# Fitting a two-helix contact surface to a DinB-like domain-containing protein

The target is a DinB-like domain-containing protein from Gemmatimonadota.

Target sequence: MKTLLEPADLESALERIARIRPDTPRRWGRMTPHGMVCHLTDAFLGCLGDRPIPDHSTLLGRTAMRFVAATVPMPWPRGVATVAEADQEKSGTQPGDFAEDVQKLREVTEAFVSRLDPETMRHPIFGRMSRAQWGRWGYRHIDHHARQFGL

Starting binder sequence: QPMTSDEMTDLFIELFELLEKNGLDEEEMDEIPKGLAKIFEKYKGDKEEVEEKMYAFAEEVIAKKRKRKKR

Predicted starting complex, target first:
């Protein structure tokens, strides 16, 4: 299974998402290309604690959903909901300059990997995760949105 | 017939809800994914077998929990 903890997988994920353009057609959902870039950035910053997101976790989130998200070797379901603080139609970070926001996503993703600390990091839906689960989740989150835009 | 991602997600939600309804807490549930993963790998080409084996696994876990509650 692919993971951001492997340098080749990290670079591959970043190269995929970097192909995003402001007019890339989506395959499902309501998210715009720029909104997706901001969403991924918000998610990684939230997990690092740099952009605090309140704890939204439930027992189901910390069990079944975490298992699906970080362990089941199948693509994520298309209709995965997100928290308001990472939803660009609610209180998520609003798009600025597209090229700058894409570059920021790369930098934040690299920081997520280099600063990864299972002892302090909490996913707002899945709660605590192991280093291996964080690496798989990170890759799969990028992969999910890359697939959403045919990348 | 292989299971789709939506079907697998629904199955896991149903299984974990069943476990919660029968009194398992988060710590007890944290040990479940390894068992589910083994069943998935063994039967992944056959949706009906995956469902059957995973429910059987969940019922075994519930049965063990009930024995501990009756001590």
């Amino acid at each position: 299974m692919k993971t951001l903890l492997e340098p080749a997988d990290l670079e591959s994920a970043l190269e995929r998402i970097a192909r995003i353009r402001p007019d890339t057609p989506r395959r499902w959902g309501r998210m715009t290309p720029h909104g997706m870039v901001c969403h991924l950035t918000d998610a990684f910053l939230g997990c690092l604690g740099d952009r605090p997101i309140p704890d939204h976790s439930t027992l189901l989130g910390r069990t079944a959903m975490r298992f699906v998200a970080a362990t089941v070797p199948m693509p994520w379901p298309r209709g995965v909901a997100t928290v308001a603080e990472a939803d660009q139609e609610k209180s998520g970070t609003q798009p600025g300059d597209f090229a700058e926001d894409v570059q920021k996503l790369r930098e934040v993703t690299e920081a997520f990997v280099s600063r990864l600390d299972p002892e302090t990091m909490r996913h707002p839906i899945f709660g605590r995760m192991s280093r291996a689960q964080w690496g798989r989740w990170g890759y799969r989150h990028i992969d999910h949105h890359a697939r959403q835009f045919g990348l | 017939q292989p299971m789709t991602s939506d079907e697998m997600t629904d199955l896991f939600i149903e299984l974990f809800e069943l476990l919660e309804k029968n009194g398992l807490d988060e710590e007890e549930m944290d040990e479940i994914p390894k068992g589910l993963a083994k069943i998935f790998e063994k039967y992944k080409g056959d949706k009906e077998e995956v469902e059957e084996k995973m429910y059987a696994f969940a019922e075994e876990v519930i049965a063990k929990k009930r024995k501990r509650k009756k001590r």

The structures and outcomes below are all computed: each result is a predicted change in binding, and nothing here was measured.

## Helix 1 and the acidic start of the helix 2 contacts

The first variant carried one edit, Met8Gln, and it scored below the parent sequence. Met8 sits on the binder's first helix, where it lay against the target's Met74. With glutamine there, the model did not settle on a reliable placement, so no replacement contacts can be described. A likely reason is polarity: an amide side chain is a weaker match for the nonpolar side of a methionine. The parent sequence stayed as it was.

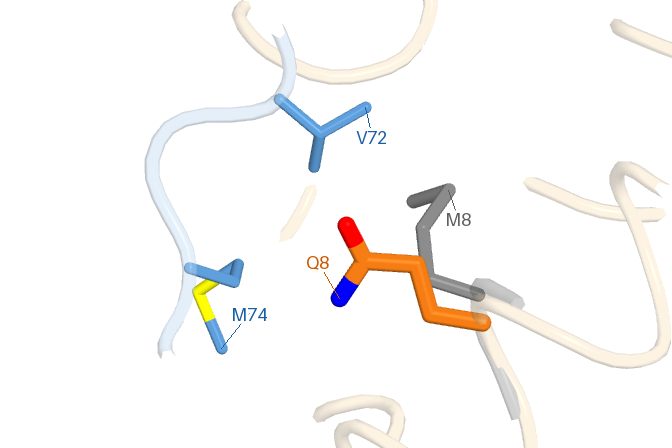
Close-up of Met8Gln with the old side chain in gray, the new one in orange, and the target's Val72 and Met74 in blue. Dashes in these pictures mark polar contacts in a single prediction; a bond that most other predictions lack is treated as absent in the text.

Next came Phe16His, also on helix 1. This edit is expected to reduce affinity. In the parent sequence, Phe16 covered the target's Thr63 and Ala64. The histidine variant gave no dependable picture of what took over. Histidine is still aromatic, but it is smaller and more polar than phenylalanine, which probably suits this mostly nonpolar contact less well. Phe16 was kept.

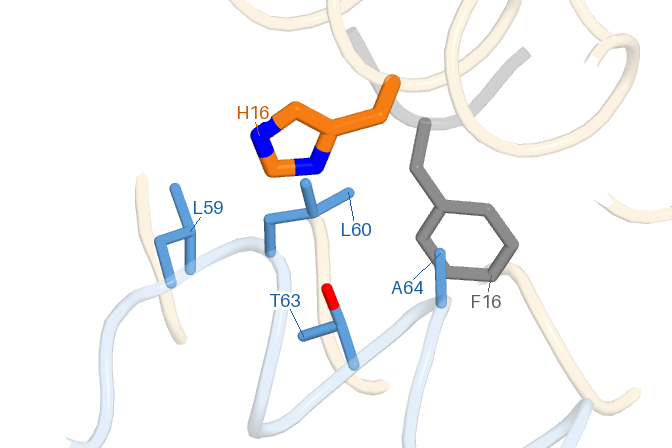
Close-up of Phe16His with the target's Leu59, Leu60, Thr63 and Ala64.

The following variant moved to helix 2 with Glu26Asp, and it was disfavored by the calculation. Glu26 did two things in the parent sequence: it formed a salt bridge with the target's Arg62, and it rested against Leu59 and Arg62. Aspartate keeps the negative charge but is one carbon shorter. The model could not place it with confidence, so the loss of the salt bridge is not directly shown, though shorter reach is a reasonable explanation. Glu26 remained in the parent sequence.

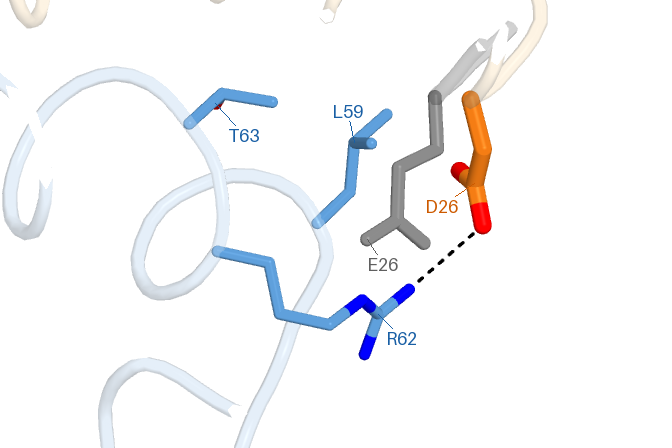
Close-up of Glu26Asp with the target's Leu59, Arg62 and Thr63.

Two edits on helix 1 were then combined, Met8Phe and Glu17Val, and the predicted affinity was essentially unchanged. Phe8 kept the contact with the target's Met74 and added Val72. Position 17 stayed marginal, with both glutamate and valine only grazing Leu60. Meanwhile the binder's Phe12 picked up Ala64 but let go of Val72. One plausible reading is that the larger ring at position 8 simply took over surface that Phe12 had been covering. Because the edits came together, their separate effects are unknown. Neither was carried forward.

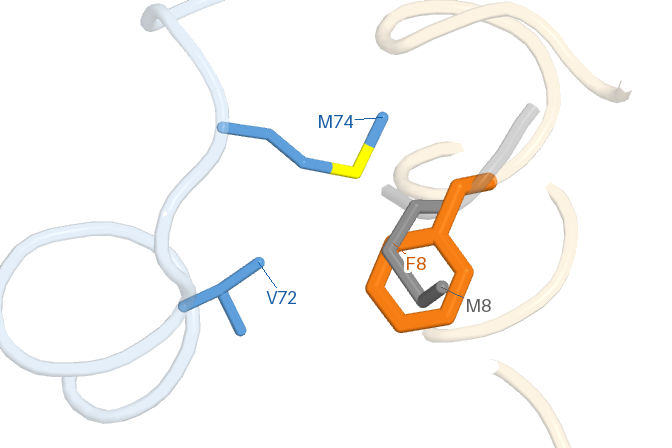
Close-up of Met8Phe with the target's Val72 and Met74.

Position 8 was edited again, this time as Met8Val alone, and the variant scored above the parent sequence. Val8 still touched the target's Met74, as Met8 had. The only other recorded change was that the binder's Phe40, on helix 2, gained contact with Val72. Valine is nonpolar like methionine but more compact, and that may suit this spot better, although the contacts alone do not account for the gain. Val8 became part of the parent sequence.

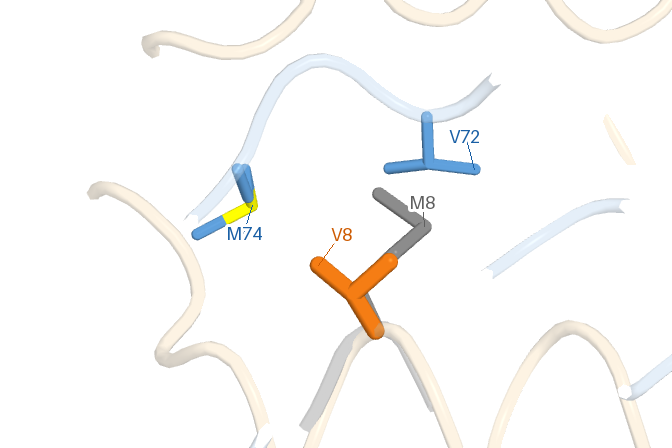
Close-up of Met8Val with the target's Val72 and Met74.

With Val8 in place, Glu20Lys was introduced further along helix 1. The modelled interaction got weaker. Glu20 had rested against the target's Leu59, using the carbon part of its side chain, and the lysine variant yielded no trustworthy placement. Leu59 has no charge to explain the preference. However, Arg62 is close by in the target sequence, so a new positive charge in this area may be unwelcome. The parent sequence kept Glu20.

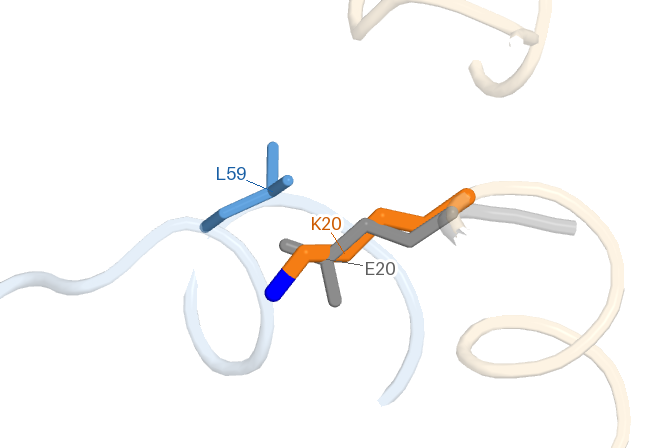
Close-up of Glu20Lys with the target's Leu59.

## Helix 2 along the Leu59 to Arg66 stretch

Met29Tyr changed a helix 2 residue that contacted the target's Thr63. It is expected to reduce affinity by a large margin. No reliable contacts could be read for the tyrosine. Its side chain is rigid and bulky where methionine's is slim and flexible, so poor accommodation beside Thr63 is a sensible inference. Met29 stayed.

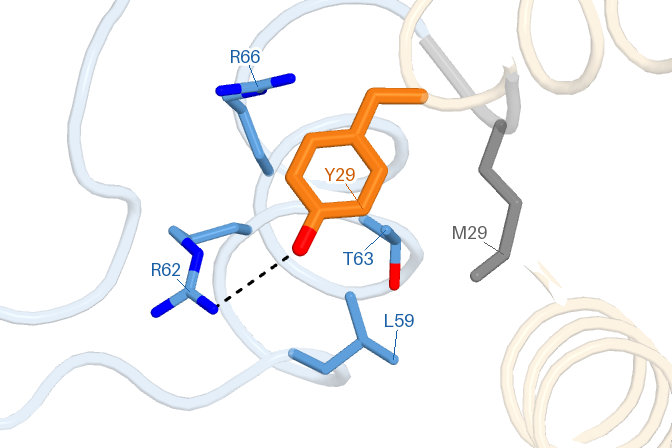
Close-up of Met29Tyr with the target's Leu59, Arg62, Thr63 and Arg66.

The next variant paired Glu17Tyr on helix 1 with Glu26Asp on helix 2, and it scored far below the parent sequence. Glu17 had barely reached the target's Leu60, while Glu26 held the salt bridge with Arg62 and the contact with Leu59. Neither new side chain was placed confidently. Glu26Asp had already been unfavorable by itself in an earlier background, so the shorter acid may well have contributed. How much Tyr17 added cannot be separated out. Both edits were dropped.

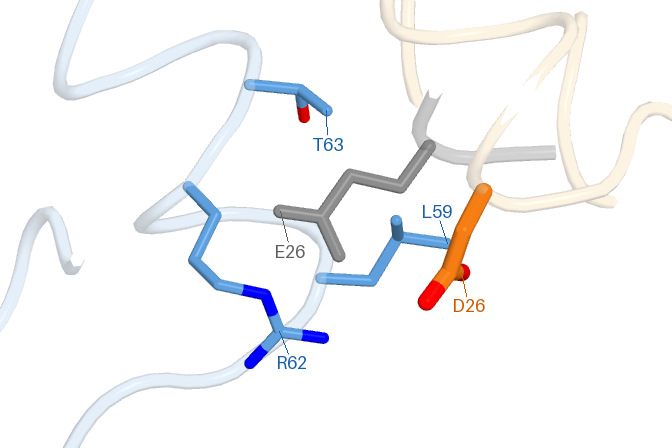
Close-up of Glu26Asp, from the variant that also carried Glu17Tyr, with the target's Leu59, Arg62 and Thr63.

Asp30Trp followed, one position along from Met29, and it was strongly disfavored by the calculation. Asp30 had formed a salt bridge with the target's Arg66. Tryptophan cannot form one, and it is much larger, so either the lost charge or the added bulk could be to blame. The model offered no confident arrangement that would decide between them. Asp30 was retained.

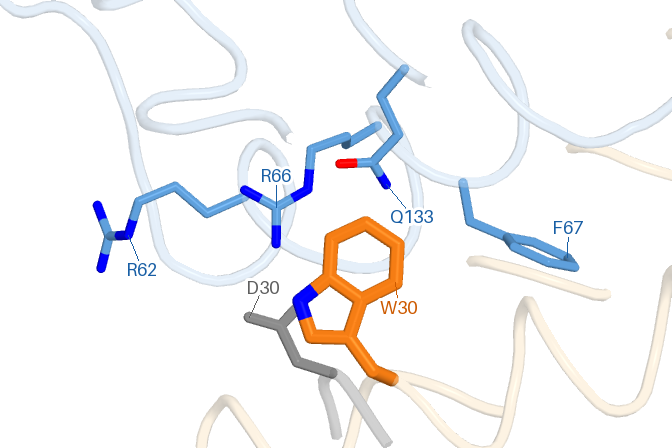
Close-up of Asp30Trp, laid onto the earlier design's pose, with the target's Arg62, Arg66, Phe67 and Gln133.

A further pair, Val8Tyr and Glu26Ile, touched both helices. Its predicted affinity was much lower than that of the parent sequence. Before the edits, Val8 covered the target's Met74 and Glu26 was paired with Arg62. Isoleucine has no charge to offer an arginine, which makes Glu26Ile an understandable liability. Tyrosine is also far larger than valine. With no dependable placement for either residue, and no variant testing them separately here, the drop belongs to the pair. The parent sequence did not change.

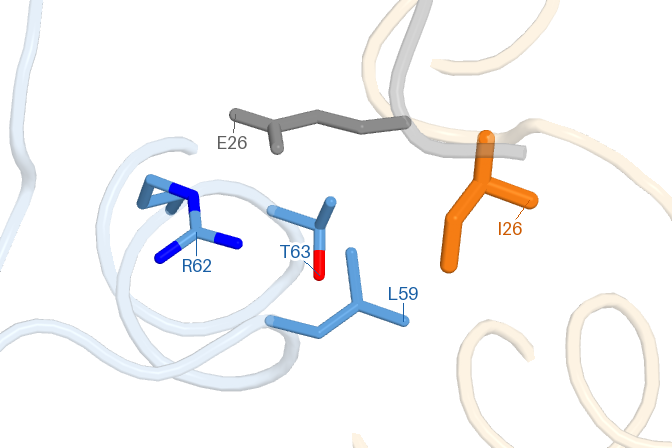
Close-up of Glu26Ile, from the variant that also carried Val8Tyr, with the target's Leu59, Arg62 and Thr63.

## Helix 2 around Phe67

Pro33Leu altered a helix 2 residue that rested on the target's Phe67, and it is expected to enhance affinity. Leu33 kept Phe67 and extended its contacts to Thr63 and Ala64. Its neighbors shifted too. The binder's Phe16 exchanged Thr63 for Leu59 and Leu60, Ile13 moved from Leu60 to Met65, and Leu36 lost Phe67. The likely benefit is a longer nonpolar side chain covering more of the target, though the accompanying rearrangement may share the credit. Leu33 was carried forward.

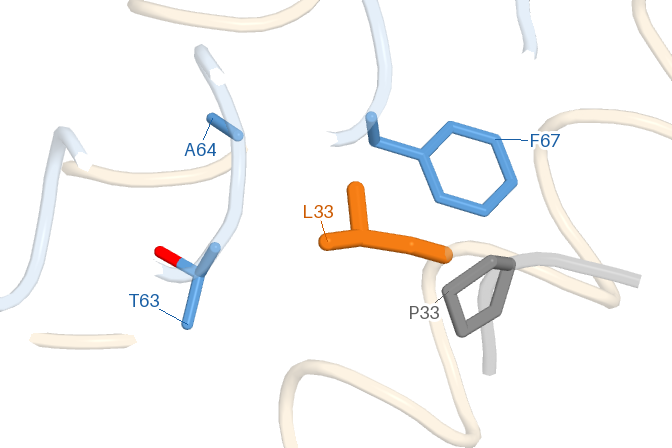
Close-up of Pro33Leu with the target's Thr63, Ala64 and Phe67.

One turn further along helix 2, Ala37Tyr was tried, and the modelled interaction got stronger. Ala37 had touched only the target's Phe67. Tyr37 held on to that contact and added Val72 and Pro73. A large aromatic side chain can cover far more nonpolar surface than alanine's single methyl group, which fits the wider set of contacts. Tyr37 joined the parent sequence.

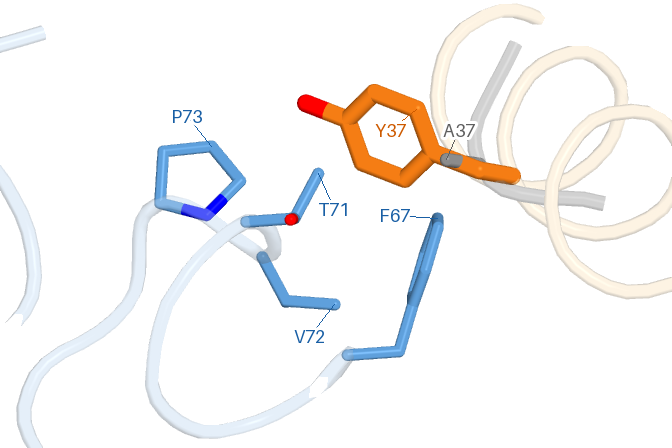
Close-up of Ala37Tyr with the target's Phe67, Thr71, Val72 and Pro73.

## Both helices revisited

Two neighboring edits on helix 2, Met29Ile and Asp30Asn, were made together and scored above the parent sequence. Ile29 contacted the target's Thr63, just as Met29 had. Asn30 gave up the salt bridge with Arg66, but its side chain formed a hydrogen bond to the backbone of Arg62 and also lay against Thr63. In addition, the binder's Phe16 regained Thr63. The new hydrogen bond may compensate for the lost charge pair, but no variant shows which edit mattered more. Both were carried forward.

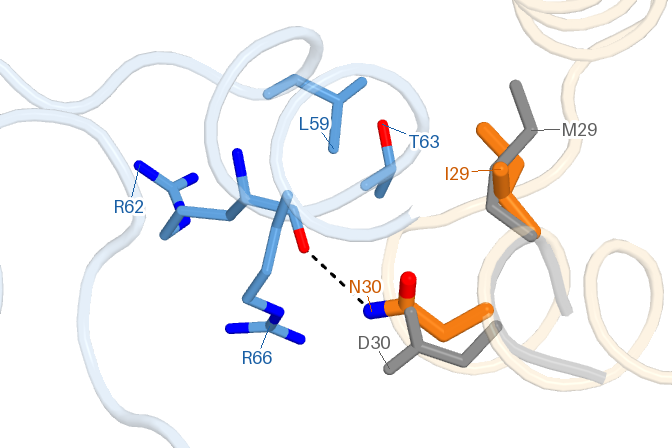
Close-up of Met29Ile and Asp30Asn with the target's Leu59, Arg62, Thr63 and Arg66.

Ile29Asn then tested a polar residue at position 29, and its score fell far below that of the parent sequence. Asn29 still touched the target's Thr63, so the listed contacts do not explain the size of the drop. The clearest difference is chemical: a nonpolar side chain was replaced by a polar amide, which may pay a cost for being buried there. Ile29 was kept.

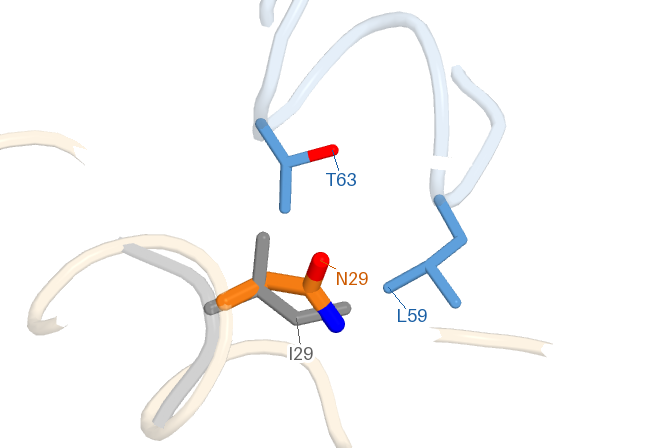
Close-up of Ile29Asn with the target's Leu59 and Thr63.

Leu33Ala shortened the side chain at position 33 and is expected to reduce affinity substantially. Leu33 had contacted the target's Thr63 and Phe67, whereas Ala33 reached only Phe67. The loss spread to helix 1, where Ile13 gave up Met65 and Phe16 gave up Leu59 and Leu60. Too little nonpolar bulk at position 33 is the simplest inference, since several of the contacts that arrived with leucine went away with it. The parent sequence kept Leu33.

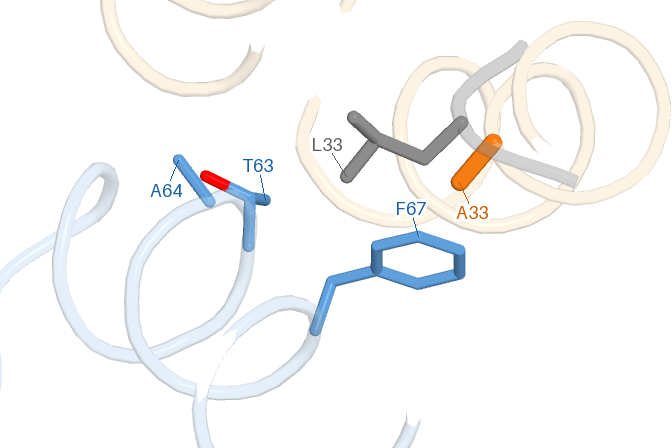
Close-up of Leu33Ala with the target's Thr63, Ala64 and Phe67.

Glu26Lys reversed the charge at position 26, and the calculation disfavored it heavily. Glu26 had been paired with the target's Arg62 while also resting on Leu59. Lysine would bring a positive charge toward an arginine, so repulsion is the probable problem, even though the model gave no firm placement for the new side chain. Glu26 stayed in the parent sequence.

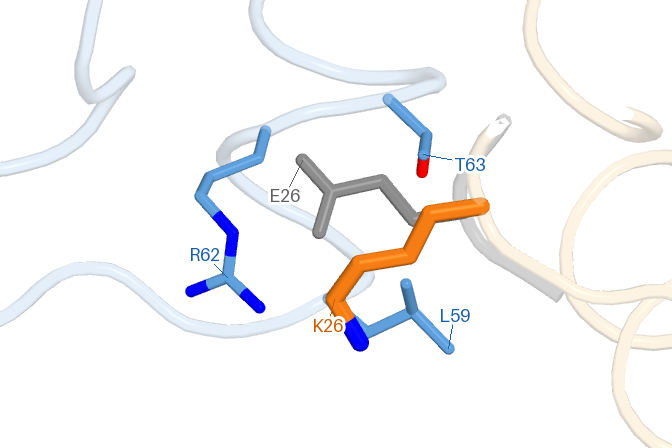
Close-up of Glu26Lys, laid onto the earlier design's pose, with the target's Leu59, Arg62 and Thr63.

Val8Phe returned to helix 1 as a single edit, and it scored below the parent sequence. Phe8 left the target's Met74 and lay against Val68 and Val72 instead, two residues that the binder's Phe12 stopped touching. There were gains as well: Phe12 reached Ala64, Ser5 met Met74, and the side chain of Asp6 formed a hydrogen bond to the backbone of Arg78. These evidently did not make up the difference in the calculation. The larger ring probably displaced Phe12 from its place. Val8 was retained.

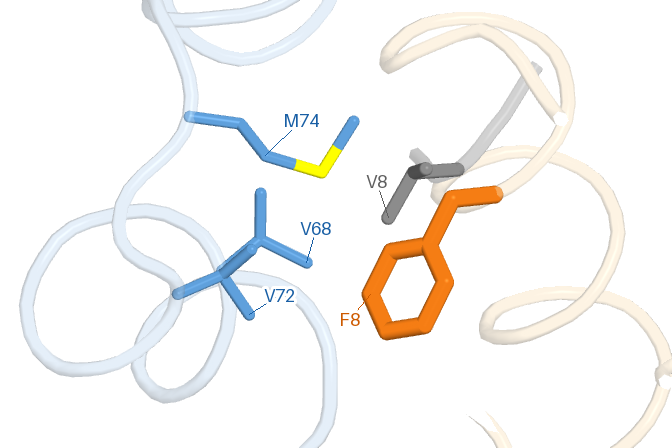
Close-up of Val8Phe with the target's Val68, Val72 and Met74.

The best design overall was therefore the parent sequence carrying Met8Val, Met29Ile, Asp30Asn, Pro33Leu and Ala37Tyr. Its predicted affinity is far better than that of the starting binder.

Final binder sequence: QPMTSDEVTDLFIELFELLEKNGLDEEEINEILKGLYKIFEKYKGDKEEVEEKMYAFAEEVIAKKRKRKKR

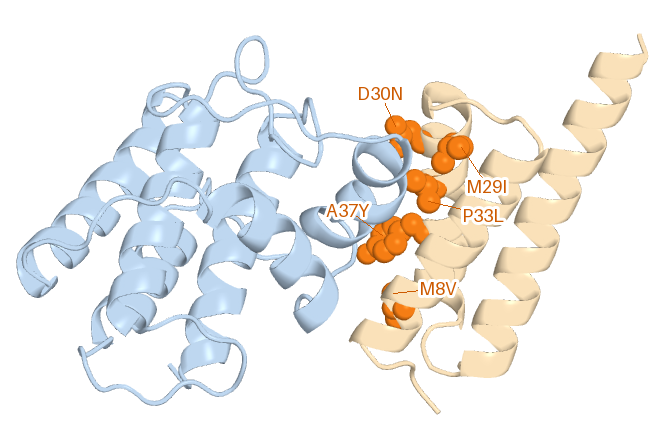
The whole final complex, with the target in pale blue, the binder in pale orange, and the side chains that differ from the start shown as orange spheres.

## What this target wants from a binder

The predictions favor a nonpolar surface built from both helices, with a few well-placed polar groups at its edge. On helix 1, position 8 favors compact valine against the target's Met74. Methionine and phenylalanine were less favorable, and glutamine fell below methionine. Tyrosine also did badly, though only alongside Glu26Ile. Phe16 is preferred to histidine over the Leu59 to Ala64 stretch, and Glu20 is preferred to lysine near Leu59. Position 17 remains unresolved, because its edits always came with others.

On helix 2, position 26 calls for a negative charge with glutamate's full length, facing Arg62. Lysine and aspartate were each unfavorable alone, and isoleucine was part of a poor pair. Position 29 favors a slim nonpolar side chain over tyrosine or asparagine. Isoleucine did well there, but it arrived together with Asn30, so the benefit belongs to the pair. At position 30, asparagine's hydrogen bond to the backbone of Arg62 looks useful with the same caution, while tryptophan is best avoided.

Around Phe67, the predictions favor leucine at position 33, with proline and alanine both less suitable. They also favor tyrosine over alanine at position 37, where it reaches Val72 and Pro73. Ser5, Thr9, Phe12 and Ile13 contact the target in the final model too, but they were never edited, so their importance is inferred from contacts alone.